User: The target is a DUF4351 domain-containing protein from Oscillatoriales, possibly just one domain of it: EASEEVFRRRLDLVESILVSKFPQLSLEEIREMLDITQVRLEDTRFYRDVLQKGREEGREEAQTQMLLRLLTRRCGELSDMQRQQVISLNSGQRDELAEALLDFRGMEDLVHWLQSI

The starting design is a 69-residue minibinder: SRRIYEKLSPEDFAEMRRILQAAIALAGTAAREFRREGNEDGFIEALFIWVSLNDTLEGLEEAERALFN

Structure prediction before any mutation:
């Protein structure tokens, strides 16, 4: 749809700006640094693959696995207790955590969020 | 890799930080828009990109400290 197309075009512009402003870097080096193409292929494909299999085993597991992956990337390795807390969230809490993640700067934010529930 | 950061002057680091921060804001805004629209696939894609760009920015800042501090 239109907003997805706009988002992707704006990301392409970011890449183009970097190519223009840093001529000492090759396009390949800029793409490696940004890692946007890899993220789109690996992580979103992972999520879609789990959702496809999850229709047979449950959407809740797919959403939980997605959150654990995102949190690990943003906050670092989760403790066993933190992992269990995330696994135990209901659907509404998972939605809230996914949105709250956009305000996270690191592990301290996850700790605080988990304490507030 | 780390070798690309060795090609950057302090001014280059500042400019790249500015561009990455704009890209992060772009992805965050897109994620919230996709969520509001009920577009879960778009939300997930934008969120992964947002996380990845933040990781890139943190890597840039770490490299700057290692090279100039």
């Amino acid at each position: 749809e239109a907003s997805e197309e706009v988002f992707r075009r704006r990301l392409d512009l970011v890449e183009s700006i970097l190519v223009s402003k840093f001529p000492q870097l090759s396009l390949e080096e800029i793409r490696e640094m940004l890692d946007i193409t890899q993220v789109r292929l690996e992580d979103t494909r992972f999520y879609r693959d789990v959702l496809q299999k999850g229709r047979e085993e449950g959407r809740e597991e797919a959403q939980t696995q997605m959150l654990l992956r995102l949190l690990t990337r943003r906050c670092g390795e989760l403790s066993d207790m933190q992992r269990q807390q995330v696994i135990s969230l209901n659907s509404g809490q998972r939605d809230e955590l996914a949105e709250a993640l956009l305000d996270f700067r690191g592990m301290e934010d996850l700790v605080h969020w988990l304490q507030s529930i | 890799s780390r070798r690309i950061y060795e090609k950057l002057s302090p001014e280059d680091f500042a400019e790249m930080r500015r561009i990455l921060q704009a890209a992060i804001a772009l992805a965050g805004t897109a994620a919230r828009e996709f969520r509001r629209e009920g577009n879960e696939d778009g939300f997930i894609e934008a969120l992964f990109i947002w996380v990845s760009l933040n990781d890139t920015l943190e890597g840039l800042e770490e490299a700057e400290r290692a090279l100039f501090n």

Where does it sit?

Advisor: The binder's second and third helices meet a mostly helical site. On the target, this includes nonpolar F7, L11, L18, F22, M33, L70, L101 and L102, along with basic R69, R73 and R74 and acidic D95, E99 and D103. All structures and binding outcomes here are a model's predictions, not measurements.

User: The first round changes the binder with A23K, L26N, E40D and L47I. A23 touches target V14, L26 meets R10, E40 grazes Y47, and L47 lies against L70 and L102. What happens?

Advisor: Predicted binding is reduced, so the starting design stays. The binder shifts: K23 hydrogen-bonds to the target's T37 backbone, N26 loses contact, D40 nears the like-charged D95, and I47 keeps only L102. Lost nonpolar packing may contribute, but no single change can be blamed.

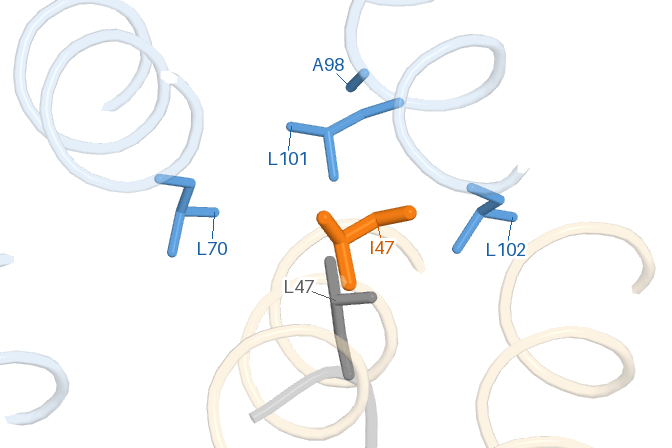
L47I is shown near target L70 and L102, with the old side chain gray, the new one orange and target residues blue. Dashes in these pictures mark polar contacts in a single prediction; the description keeps to bonds found in a majority of the models.

User: What about F48E? The ring touches target V39, D43, M66, R69 and L70.

Advisor: This is a better predicted binder and becomes the best design so far. E48 itself touches only target L70, while binder S52 gains a hydrogen bond to target R73. A carboxylate plausibly suits this arginine-rich neighborhood better than a ring, though no salt bridge from E48 appears in this structure.

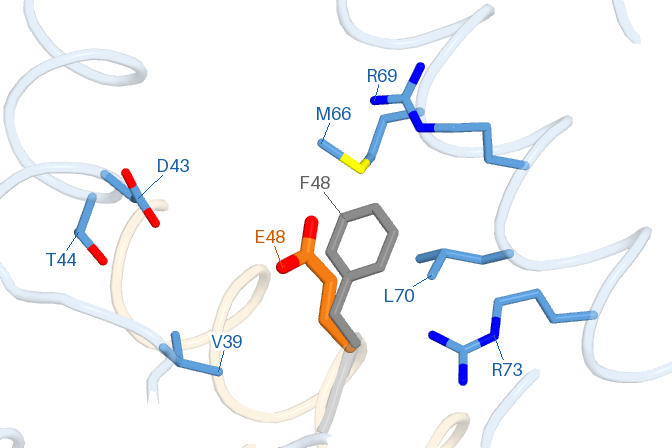
F48E is shown with target M66, R69, L70 and R73.

User: Next come E15D, R32K, F34Y and T56V. E15 forms a salt bridge with target K21, R32 forms one with D103, F34 covers S3, E4 and F7, and T56 hydrogen-bonds to the M33 backbone.

Advisor: The variant is predicted to bind far more weakly. Y34 adds hydrogen bonds to the target backbone, but both salt bridges and the bond from T56 vanish. The shorter D15 and K32 may not reach their partners.

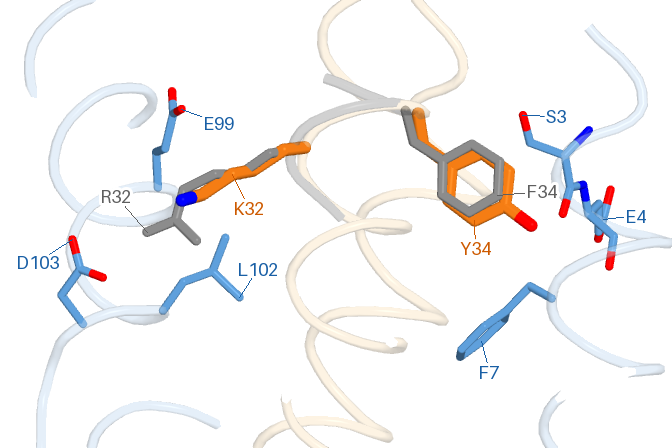
F34Y and R32K are shown with target S3, E4, F7, L102 and D103.

User: And Y5H, F34N, L47Y and V51I? Y5 touches target M33, F34 covers S3, E4 and F7, L47 meets L70, L101 and L102, and V51 meets L70 and R73.

Advisor: They underperform badly in silico. H5 loses contact, and N34 keeps only a hydrogen bond to target S3. Y47 adds a bond to the target's L101 backbone, and I51 trades L70 for R74. The loss of aromatic packing at binder positions 5 and 34 may outweigh the new bonds.

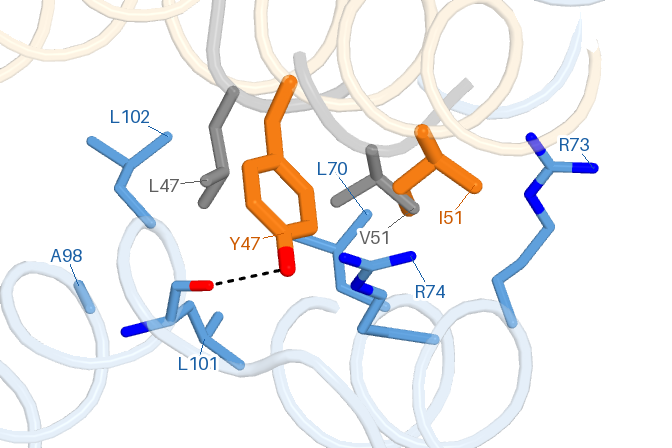
L47Y and V51I are shown with target L70, R73, R74 and L101.

User: How about S1K, A30W, E45W and V51Q? S1 grazes target E32, A30 touches F7, E45 pairs with R8 near E4, and V51 meets L70 and R73.

Advisor: The result is a much poorer predicted binder. K1 reaches target M33, W30 moves to R10, W45 spreads over F7, R10 and L11, and Q51 keeps the same neighbors. The salt bridge to target R8 is gone, and the tryptophans may crowd this surface.

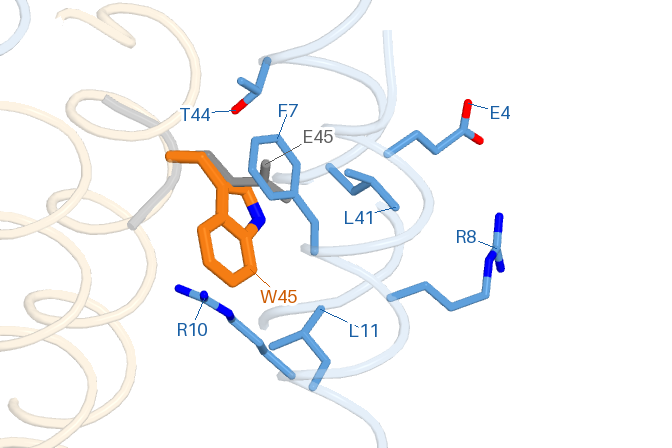
E45W is shown with target F7, R8, R10 and L11.

User: What does F43M do alone? F43 rests against target A98.

Advisor: It reduces predicted binding. M43 touches target D95 as well as A98, but binder N54 loses its hydrogen bond to target R74. The contacts give no clear explanation.

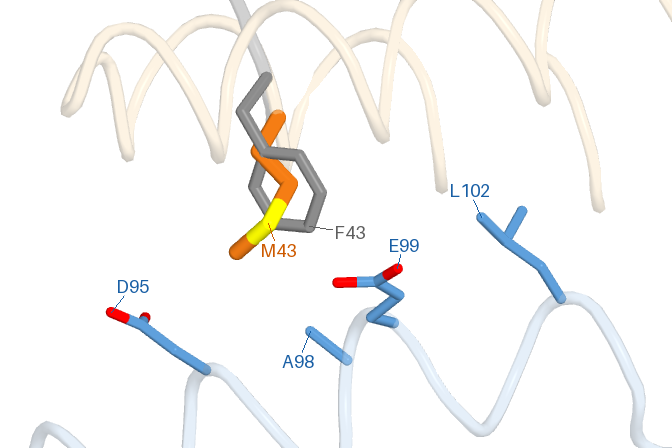
F43M is shown with target D95 and A98.

User: And L26Y, where the leucine touches target F7 and R10?

Advisor: This variant is predicted to bind more weakly. Y26 meets the same target residues, so the larger ring finds no new partner, though that alone does not explain the decline.

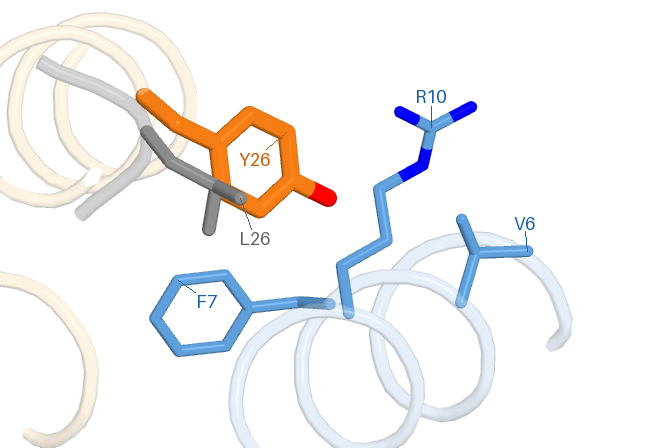
L26Y is shown with target F7 and R10.

User: R35 has a salt bridge to target D95. What follows from R35M?

Advisor: It underperforms in silico. M35 rests against target E99 but cannot form a salt bridge. This acidic patch probably favors a positive side chain.

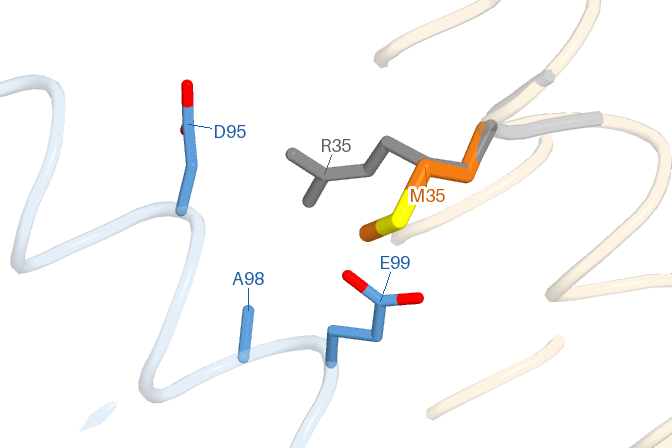
R35M is shown with target D95 and E99.

User: L53 lies against target I36. How does L53K fare?

Advisor: It is a poorer predicted binder. K53 leaves I36 for target L34, hydrogen-bonding to its backbone, and binder S52 loses its bond to target R73. A charged group likely suits this nonpolar spot less well than leucine.

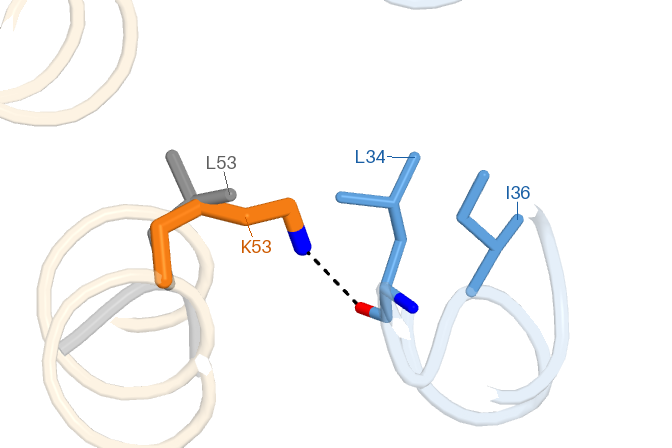
L53K is shown with target L34 and I36.

User: The next round combines G42A, F43M, I44L and L47I. G42 grazes target E4, F43 touches A98, I44 meets M66, and L47 meets L70, L101 and L102.

Advisor: This variant is predicted to bind more tightly, and it replaces the best design so far, with E48 retained. On the target, A42 settles against E4, M43 adds D95, L44 adds Q63, and I47 trades L102 for A98. Binder R32 also gains a salt bridge to target E99. F43M was unfavorable alone and L47I appeared in a weaker predicted binder, so the gain may depend on these neighbors fitting together.

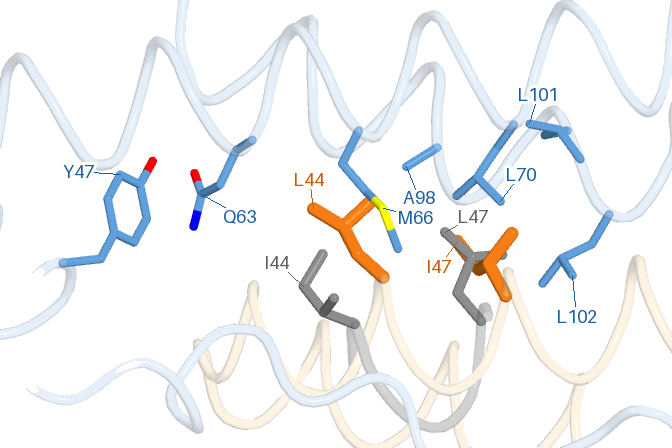
L47I and I44L are shown with target Q63, M66, L70, A98 and L101.

User: What of D12E, R32S, N39F and A46L? D12 hydrogen-bonds to target Q24, R32 pairs with E99 and D103, N39 bonds to E4, and A46 touches F7.

Advisor: Predicted binding is sharply reduced. The model cannot place this binder reliably, so its contacts are unknown. Serine cannot replace arginine's salt bridges, and leucine may crowd target F7, but these are chemical guesses.

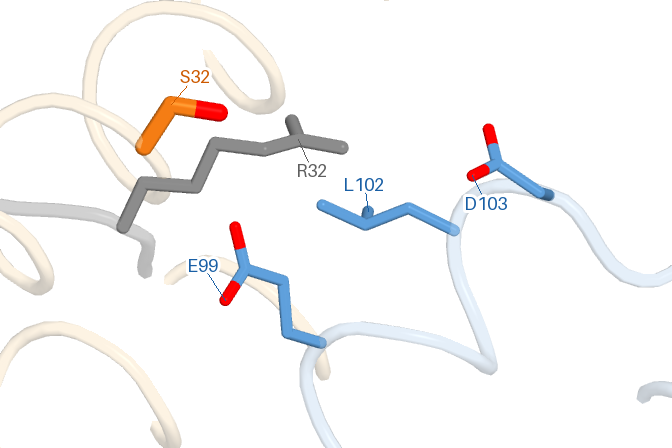
R32S is shown with target E99, L102 and D103.

User: E37 hydrogen-bonds to target S3. What about E37Q?

Advisor: The variant underperforms in silico. Q37 loses that bond and only brushes target E1. The neutral amide may be a poorer partner for S3 than the carboxylate.

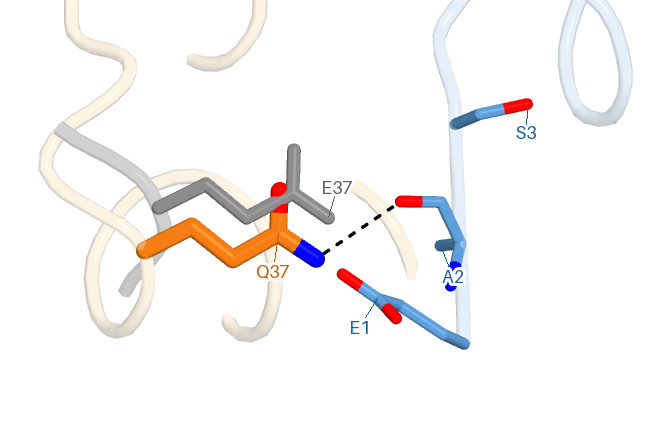
E37Q is shown with target E1 and S3.

User: Now Q21R, L26Y, E40S and I49V. Q21 has no stable partner, L26 touches target R10, E40 bonds to Q63 beside D95, and I49 meets F7 and L11.

Advisor: Predicted binding is essentially unchanged, and the best design so far stays. R21 remains unengaged, Y26 adds target F7, S40 hydrogen-bonds to target D95, and V49 keeps its neighbors. L26Y was unfavorable earlier, so its cost may depend on context or be offset here.

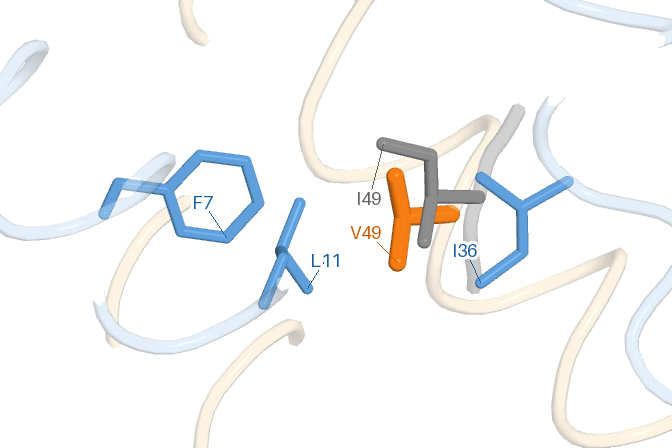
I49V is shown with target F7 and L11.

User: And E15T, L44T, E48Y and I49Y? E15 pairs with target K21, L44 touches Q63 and M66, E48 now forms salt bridges with R69 and R73, and I49 meets F7 and L11.

Advisor: Together they give a poorer predicted binder. T44 hydrogen-bonds to target Q63 and Y49 to target R40, but T15 and Y48 give up their salt bridges. That fits the earlier suggestion that binder position 48 prefers an acid to a ring, without isolating it.

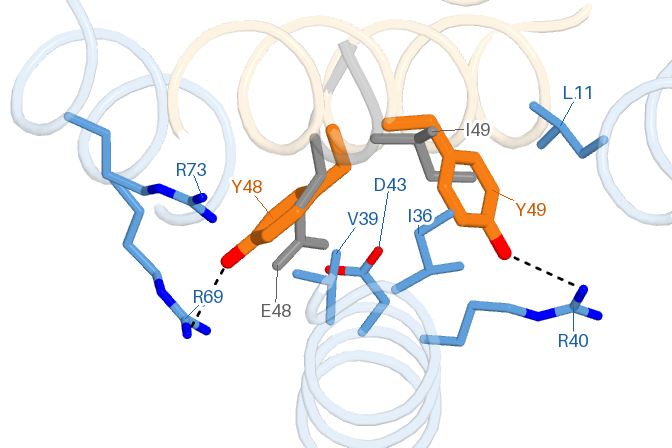
E48Y and I49Y are shown with target L11, R40, R69 and R73.

User: How do R2E, R32Q, L44I and I47M fare? R2 grazes target E32, R32 pairs with E99 and D103, L44 touches Q63 and M66, and I47 meets L70, A98 and L101.

Advisor: They are predicted to bind much more weakly. E2 and I44 make no lasting contact, Q32 only skims target L102, and M47 keeps just target A98. Losing charge pairing and nonpolar packing together is the likely cause.

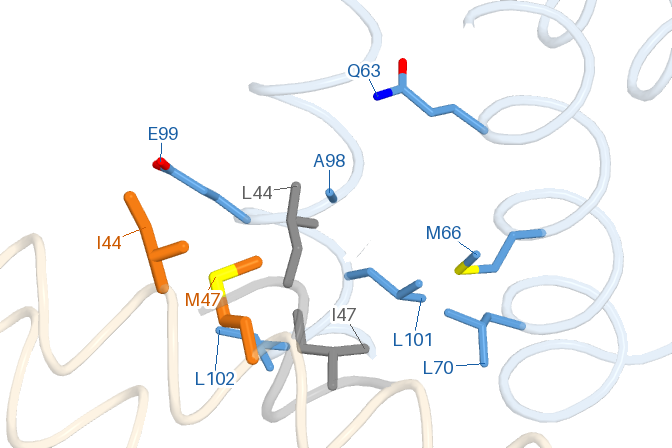
I47M and L44I are shown with target Q63, M66, L70, A98 and L101.

User: What about D12E, F34Y, A42G and D55L? D12 touches target F22 and bonds to Q24, F34 covers S3, E4 and F7, A42 meets E4, and D55 pairs with R73.

Advisor: Predicted binding falls steeply. E12 and Y34 keep their partners, but G42 loses target E4 and L55 loses the salt bridge. Glycine may also loosen the helix. F34Y again appears in a large drop, though never alone.

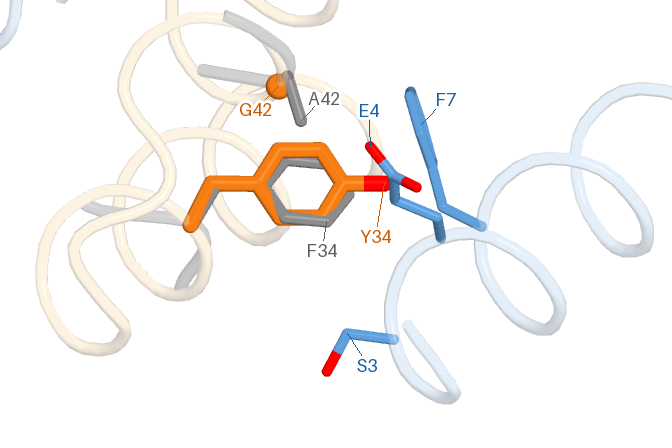
F34Y and A42G are shown with target S3, E4 and F7.

User: And E40S alone? E40 hydrogen-bonds to target Q63 and sits near the like-charged D95.

Advisor: It performs about the same in silico and is not carried forward. S40 bonds to target D95 instead of Q63, so relief from repulsion may balance the lost bond.

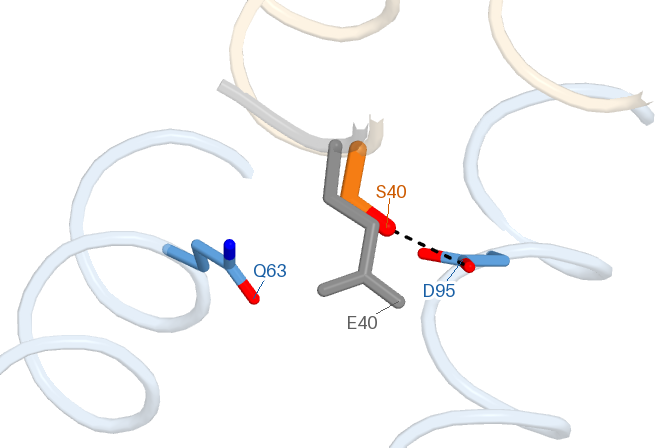
E40S is shown with target Q63 and D95.

User: Which design comes out best overall?

Advisor: The one carrying F48E, G42A, F43M, I44L and L47I. It is a far better predicted binder than the start, with a confidently modelled interface: SRRIYEKLSPEDFAEMRRILQAAIALAGTAAREFRREGNEDAMLEAIEIWVSLNDTLEGLEEAERALFN

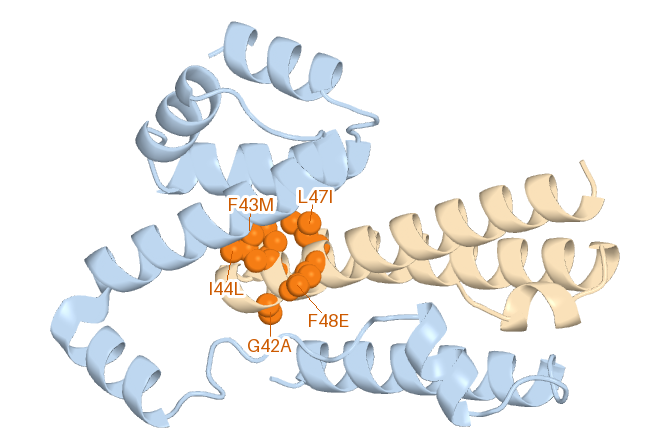
The final complex shows the target in pale blue and the binder in pale orange, with side chains that differ from the start as orange spheres.

User: What does this target want from a binder?

Advisor: The predictions favor nonpolar packing flanked by matched charges. Binder M16 and I19 cover the surface around target L18, while F34, I49 and the alanines at 27, 30 and 46 surround target F7. Binder L44, I47 and W50 span target M66, L70, L101 and L102, and L53 meets target I36. Several of these positions are never varied, so their support is only structural.

Single changes give the clearest preferences: glutamate at binder position 48 beside target R69 and R73, arginine at 35 beside target D95 and E99, glutamate at 37 beside target S3, and leucine over lysine at 53. Grouped changes also favor keeping the salt bridges of binder E15, R32 and D55, and treating A42, M43, L44 and I47 as a set. Position 40 tolerates serine.

The predictions discourage removing paired charges, putting polar groups in place of nonpolar contacts, and adding bulky rings around target F7 merely to touch more surface.